Interviewer: The target is an autophagy-related protein from Euplotes crassus.

Target sequence: MEDYKSGPLATRKAASKKATDKFPSKIPIICQKSTSSVLPSLAKSKFLIPKSLEVLEFERLIRKRISLDEREAIFFLINGKIMPRKDSTMEQVYEKEKDEDGFLYVIYTEENFIG

Starting minibinder: SKKEKEKEEKEHEKIHDEILKLIEKGDEKKAYKLIKKYFKKFPNHSLALNIGDWQHIIPPGEDLYDFMKENFPDWKKKNQ

Backbone model:
């Protein structure tokens, strides 16, 4: 699993800005499985998604990309800790939770922590 | 029904995989035609395409011609 936050902040800011300048109706997202997860990895972690896409729609797309059965659980954690509402738009999540570098960082896992 | 839903999902995945293969091979003309068919058949599904380091998510209402021109500027004129 690649660590997208290991590089200099200025370089990461430049990358996200280039993406949002070229595609102003899109959101740059890094989506990876949790390091402790047994779920399949994504082949590519970088996504440009429409601002109007709902979290639920993005979840369905990730399920297909990793070939996850609809009966299997998947949970998104923004910044590794926040479960977004499924009916929120990705724009709402992005504006609230985007990293200082301009990317939205999402992990997915098969377990919902309760304690 | 559950079986009808599973059959539709399998068909959806097959067409999606074919589009990804066409883009990977650089056959953007065939990809364009198949993407149009995809959205006619699955009008409520978004499509993920690998372009450079990014997966571009294309919603069903996207202007596909403009998308192709923006991401593959020579796609209609490639006969070289």
């Amino acid at each position: 699993m690649e660590d997208y936050k290991s590089g200099p902040l200025a370089t990461r800011k430049a990358a996200s800005k280039k993406a949002t300048d070229k595609f102003p109706s899109k959101i740059p997202i890094i989506c990876q499985k949790s390091t402790s997860s047994v779920l399949p990895s994504l082949a590519k972690s970088k996504f440009l998604i429409p601002k109007s896409l709902e979290v639920l729609e993005f979840e369905r797309l990730i399920r297909k990309r990793i070939s996850l059965d609809e009966r299997e659980a998947i949970f998104f954690l923004i910044n590794g800790k926040i479960m977004p509402r499924k009916d929120s738009t990705m724009e709402q999540v992005y504006e609230k939770e985007k990293d200082e570098d301009g990317f939205l960082y999402v992990i997915y896992t098969e377990e919902n922590f309760i304690g | 029904s559950k079986k009808e839903k599973e059959k539709e999902e399998k068909e959806h995945e097959k067409i999606h995989d074919e589009i990804l293969k066409l883009i990977e091979k650089g056959d953007e003309k065939k990809a364009y035609k198949l993407i149009k068919k995809y959205f006619k058949k699955f009008p409520n599904h978004s499509l993920a395409l690998n372009i450079g380091d990014w997966q571009h998510i294309i919603p069903p209402g996207e202007d596909l011609y403009d998308f192709m021109k923006e991401n593959f500027p020579d796609w209609k004129k490639k006969n070289q």

Designer: Every structure and outcome here comes from prediction rather than measurement.

Interviewer: Binder S46 grazes target L53 and L61, while binder I57 pairs its backbone with target L48 and packs against F47, I49, P50 and L61. Should I expect S46G/I57M to boost binding?

Designer: No, expect a decline, so the starting design remains the parent sequence. No reliable bound arrangement emerges. Glycine may loosen the loop, and methionine may brace the strand less well than a beta-branched isoleucine, but their effects cannot be separated.

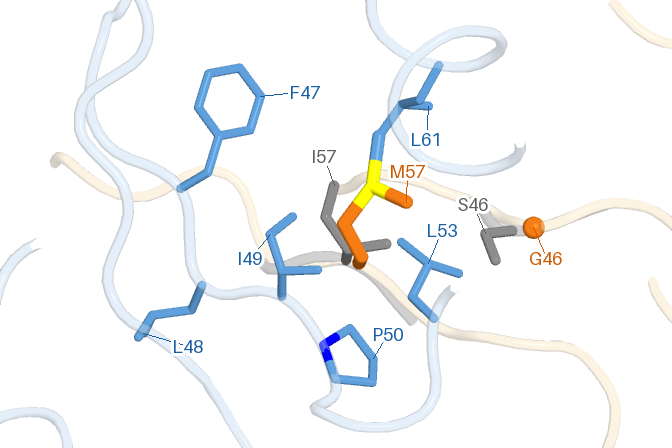
S46G/I57M beside target F47, I49, P50, L53 and L61, with old side chains gray, new ones orange and target residues blue. These views use one predicted model apiece and draw its polar contacts as dashes; the text follows the consensus of the predictions, so the two can differ.

Interviewer: In the binder's loops, H45 hydrogen-bonds to target K64, and D53 only just reaches target K46. Could H45E/D53E tighten binding?

Designer: Yes, tighter binding is predicted, and this becomes the parent sequence. Binder E53 forms a salt bridge with target K46. Binder E45 only brushes target K64, which also loses its hydrogen bond to binder H12. Glutamate's extra reach at 53 is a plausible explanation, though neither substitution appears alone.

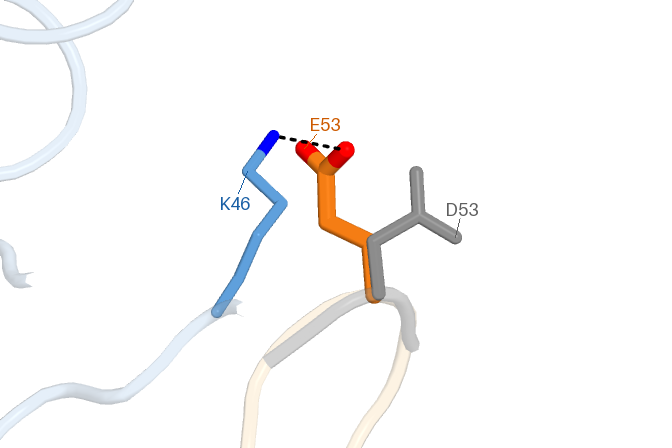
D53E beside target K46.

Interviewer: Binder S46 lies at the edge of target L53 and L61, and binder N50 skims target K44 and R65. What does S46P/N50Q do to the strength of the complex?

Designer: It is predicted to weaken it greatly, and both are dropped. The binder has no dependable placement, so contacts offer no explanation. Proline might force an unsuitable bend in the loop.

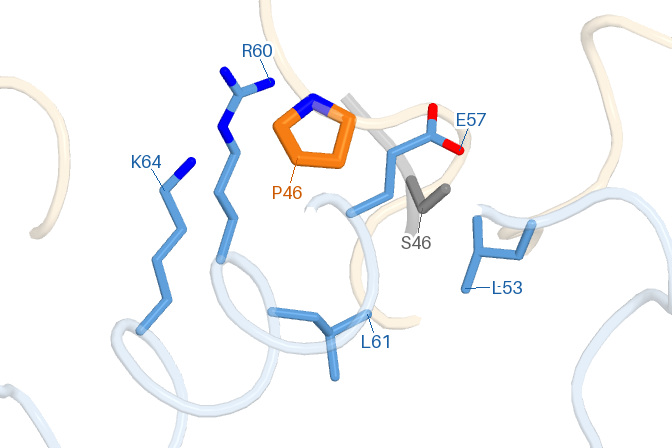
S46P overlaid on the parent's pose, near target L53, E57 and L61.

Interviewer: Binder P59, in a loop, rests on target P50, and binder N71, in the third helix, on target F23. Tell me whether P59E/N71M gains or loses affinity.

Designer: It gains predicted affinity, and both carry forward. Binder E59 still rests on target P50, while M71 has no stable partner. Elsewhere, binder E62 forms a salt bridge with target K26, and binder D66 and E70 pack against target F23 and K22 respectively, though binder H56 leaves target L48. The benefit may come indirectly, as this region resettles.

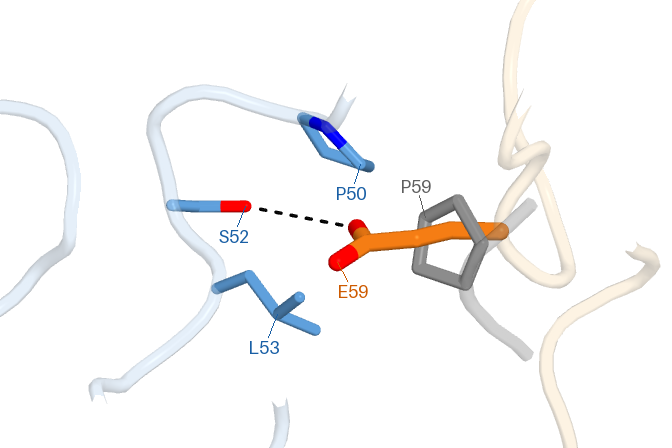
P59E beside target P50, S52 and L53.

Interviewer: Binder G52 makes a backbone hydrogen bond to target K44, and binder I57 lies against target F47 through P50 and L61. Should I expect G52Y/I57M to boost binding?

Designer: No, expect a steep decline, with no convincing docked structure. The parent sequence stays. The loop may need glycine's small size or backbone freedom, although I57M now features in two setbacks and could share the blame.

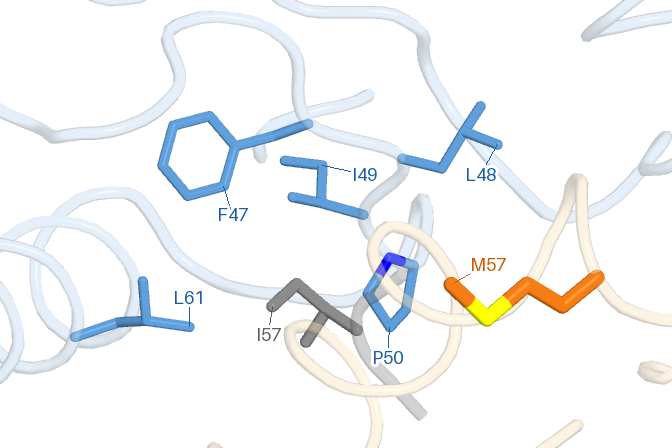
I57M overlaid on the parent's pose, among target F47, I49, P50 and L61.

Interviewer: Binder E53 has its salt bridge to target K46. Binder Q55 packs against target K44 and F47, and hydrogen-bonds to R65 and the K44 backbone. Could E53G/Q55G improve binding?

Designer: No, reduced binding is expected, and neither is kept. Binder G55 retains backbone pairing with target K46 and L48, but the glutamine's side-chain contacts disappear, along with the salt bridge and binder G52's hydrogen bond. Backbone pairing alone seems insufficient, even with new packing on target F23 and L48.

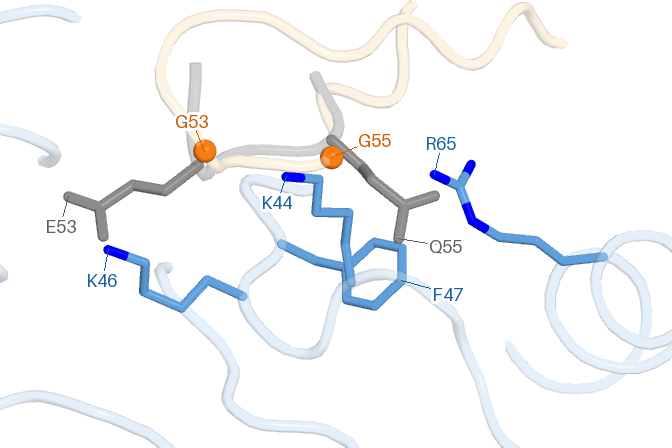
E53G/Q55G beside target K44, K46, F47 and R65.

Interviewer: Binder G52 and E53 hold target K44 and K46 respectively. What does G52L/E53N do to the complex?

Designer: It weakens the modelled complex sharply, leaving its geometry uncertain, so the parent sequence stands. Asparagine removes the charge facing the lysine, and leucine may crowd the loop. Both bulky replacements for G52 fare badly, though each has a companion substitution.

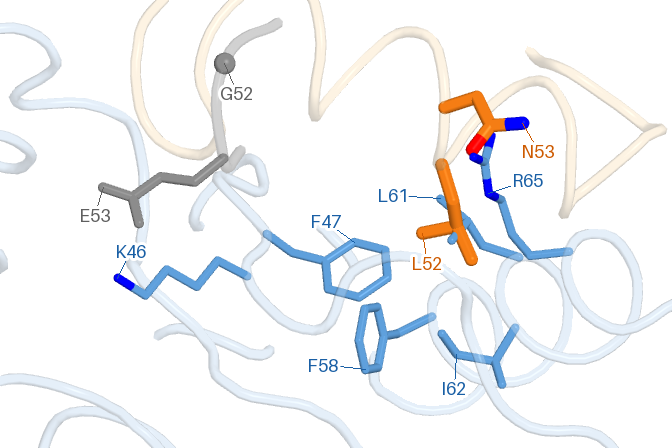
G52L/E53N overlaid on the parent's pose, near target K46, F47, L61 and R65.

Interviewer: In the current parent sequence, binder E45 forms a salt bridge with target K64, as binder E53 does with target K46. Does E45Q/E53Y gain or lose affinity?

Designer: It loses a great deal of predicted affinity and is set aside. No trustworthy pose remains to inspect. Both substitutions neutralize an acid facing a target lysine, which suggests that charge pairing helps position the binder.

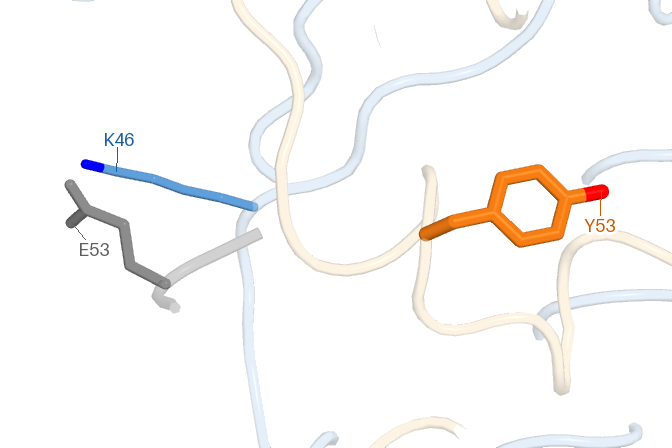
E53Y overlaid on the parent's pose, beside target K46.

Interviewer: Binder N50 lightly contacts target K44 and R65, and binder Q55 hydrogen-bonds to both. Should I expect N50R/Q55R to boost binding?

Designer: No, expect a large decline, and the parent sequence is unchanged. The binder cannot be placed with confidence. Two arginines beside a target lysine and arginine probably bring repulsion, and arginine cannot accept a side-chain hydrogen bond as glutamine can.

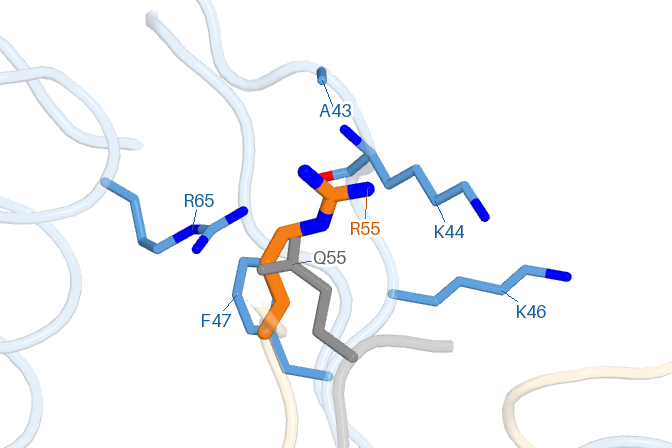
Q55R beside target K44, K46, F47 and R65.

Interviewer: Binder H56, on the second strand, leans on target F23. Could H56L strengthen binding?

Designer: Yes, stronger binding is predicted, and H56L joins the parent sequence. The leucine packs against target F23, K26 and L48. As a lone substitution it earns the credit, probably because a nonpolar side chain fits well among an aromatic ring, a leucine and the hydrocarbon stem of a lysine.

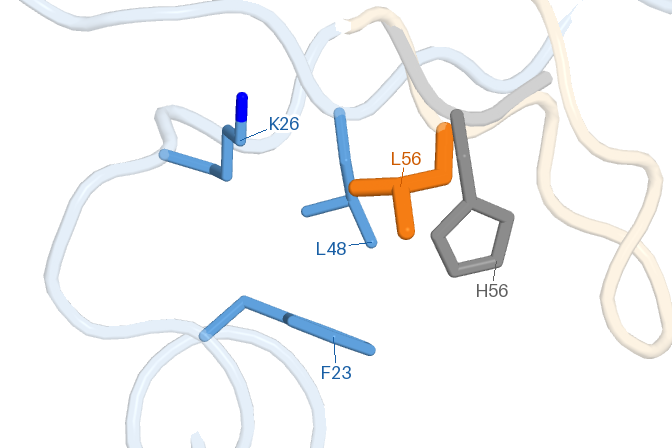
H56L among target F23, K26 and L48.

Interviewer: Binder H12, in the first helix, now has no lasting target contact, and binder S46 just grazes target L61. What does H12Q/S46L do to the strength of the complex?

Designer: It strengthens it in the prediction, and both are carried forward. Binder Q12 hydrogen-bonds to target K64, while binder L46 covers target L53 and L61. Leucine plausibly buries a hydrophobic patch that serine hardly reaches, but either substitution could contribute. Binder E59 also gains a hydrogen bond to target S52, while approaching the like-charged target E57.

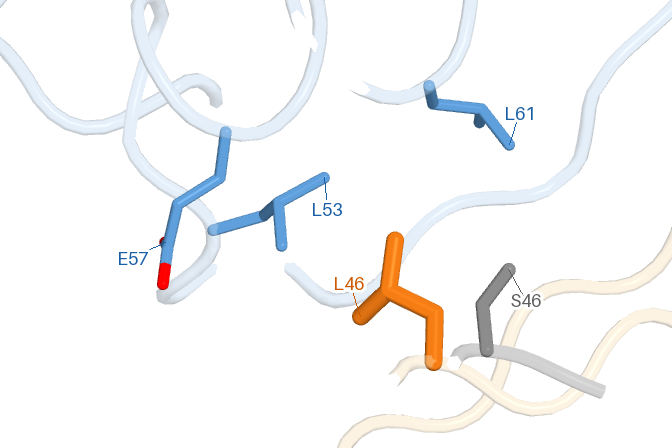
S46L beside target L53, E57 and L61.

Interviewer: Binder L56 sits among target F23, K26 and L48, and binder P73 brushes target K22. Tell me whether L56V/P73L gains or loses affinity.

Designer: It loses predicted affinity, so neither stays. Binder V56 keeps only target K26, and L73 finds no steady partner. Valine appears too short to span this patch, though replacing the proline may also matter.

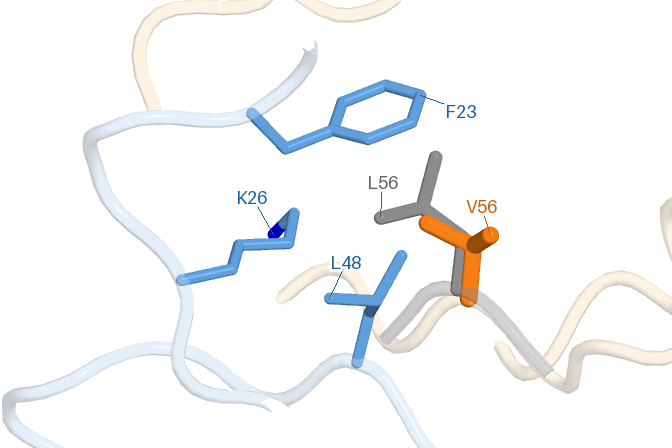
L56V among target F23, K26 and L48.

Interviewer: Binder W54, on the second strand, nestles among target A19, P28, K46, F47, L48 and F103. Should I expect W54I to boost binding?

Designer: No, expect a severe decline, so tryptophan stays. The binder adopts a different pose, with I54 against target F47, I49 and R65. The broad indole ring probably anchors the binder in a pocket that isoleucine, although hydrophobic, cannot fill.

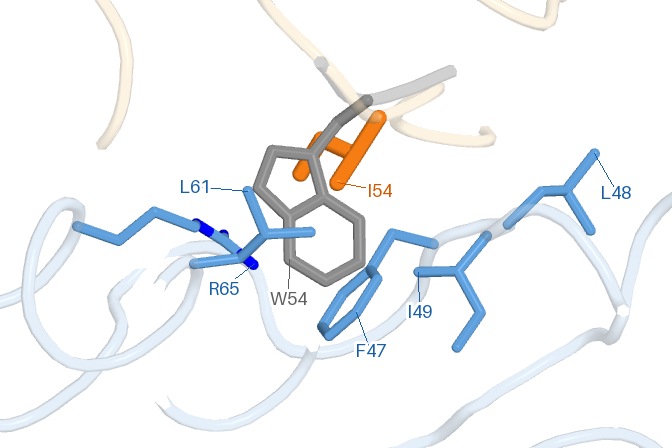
W54I near target F47, I49 and R65, with the old binder overlaid on the new pose.

Interviewer: Binder L46 covers target L53 and L61, and binder E62 pairs with target K26. Could L46V/E62D improve binding?

Designer: No, binding is expected to fall substantially, and the parent sequence holds. Binder D62 keeps the salt bridge, but V46 only skims target L53, and binder E70 loses contacts with target P24 and S25. Lost hydrophobic coverage is a likely cause, although the shorter acid might also shift the neighboring helix.

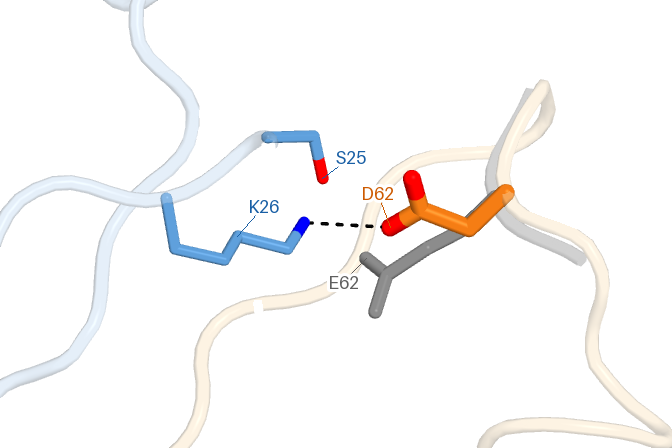
E62D near target S25 and K26, with the old binder overlaid on the new pose.

Interviewer: Binder A48, on the first strand, makes glancing contact with target R65. What does A48L do to the complex?

Designer: Nothing notable to its predicted strength, so alanine remains. The leucine does pack against target R65, while other contacts come and go. Packing against a flexible, charged side chain may simply offer little benefit.

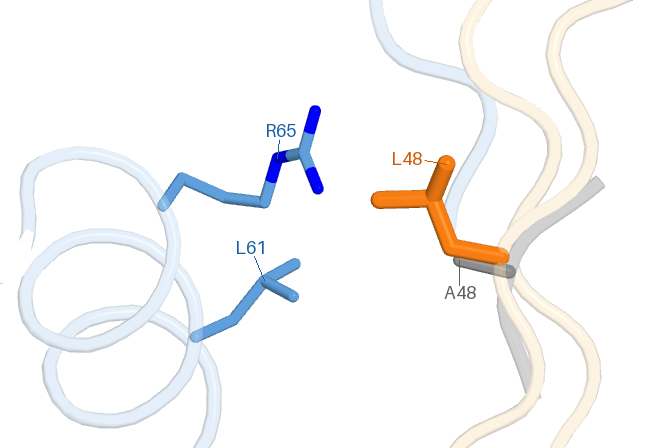
A48L beside target L61 and R65.

Interviewer: Binder E9 lies against target K64, and binder Q12 hydrogen-bonds to the same lysine. Does E9R/Q12F gain or lose affinity?

Designer: It loses affinity in the prediction and is not kept. Neither new residue contacts the target consistently. The lysine may repel arginine, and phenylalanine cannot replace glutamine's hydrogen bond.

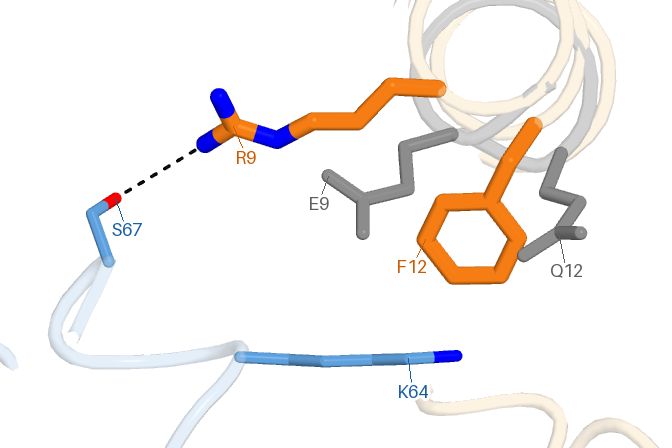
E9R/Q12F near target K64 and S67.

Interviewer: Binder I58 lightly touches target K26 and P50. Binder E70 packs against target F23 and P24, hydrogen-bonds to S25, and makes a backbone hydrogen bond to K22. Should I expect I58V/E70L to boost binding?

Designer: No, expect a major decline, and both are discarded. Binder L70 packs against target K22 and F23 but loses the hydrogen bonds, and binder M71 gives up the contacts it has with those two residues in the parent sequence. Binder V58 merely brushes target K26. The lost polar contacts probably matter, though E70L is not isolated.

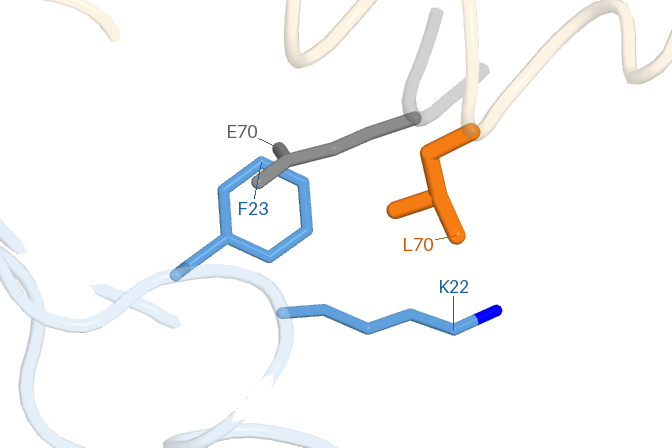
E70L near target K22 and F23, with the old binder overlaid on the new pose.

Interviewer: Which design comes out best overall?

Designer: The one carrying H12Q/H45E/S46L/D53E/H56L/P59E/N71M. It is predicted to bind far better than the start, with a confidently modelled interface.

Its sequence is: SKKEKEKEEKEQEKIHDEILKLIEKGDEKKAYKLIKKYFKKFPNELLALNIGEWQLIIEPGEDLYDFMKEMFPDWKKKNQ

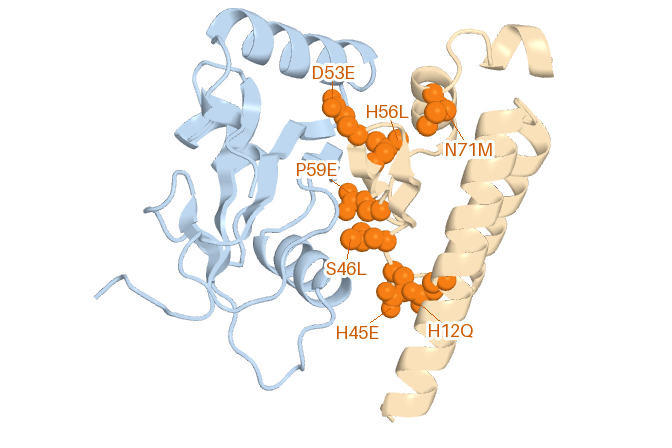
The whole final complex, with the target pale blue, the binder pale orange and side chains that differ from the start as orange spheres.

Interviewer: What does this target want from a binder?

Designer: The predictions favor a binder strand that pairs with the backbone of target K46 and L48. Along it, they favor tryptophan at 54 for the pocket around target P28 and F103, glutamine at 55 for target K44 and R65, leucine at 56 for target F23 and L48, and isoleucine at 57 for target I49, P50 and L61. Single substitutions support the choices at 54 and 56, while the other preferences are inferred from paired changes.

Around that strand, they favor leucine at binder 46 over target L53 and L61, and glycine at binder 52. Glutamates at binder 45, 53 and 62 meet target K64, K46 and K26 respectively. Binder E9 and Q12 also engage target K64, and binder E70 hydrogen-bonds to target S25.

They argue against shrinking the binder's hydrophobic side chains at 46, 54 and 56, adding bulk at 52 or proline at 46, removing those acids, and placing positive charges near target K44, K64 or R65.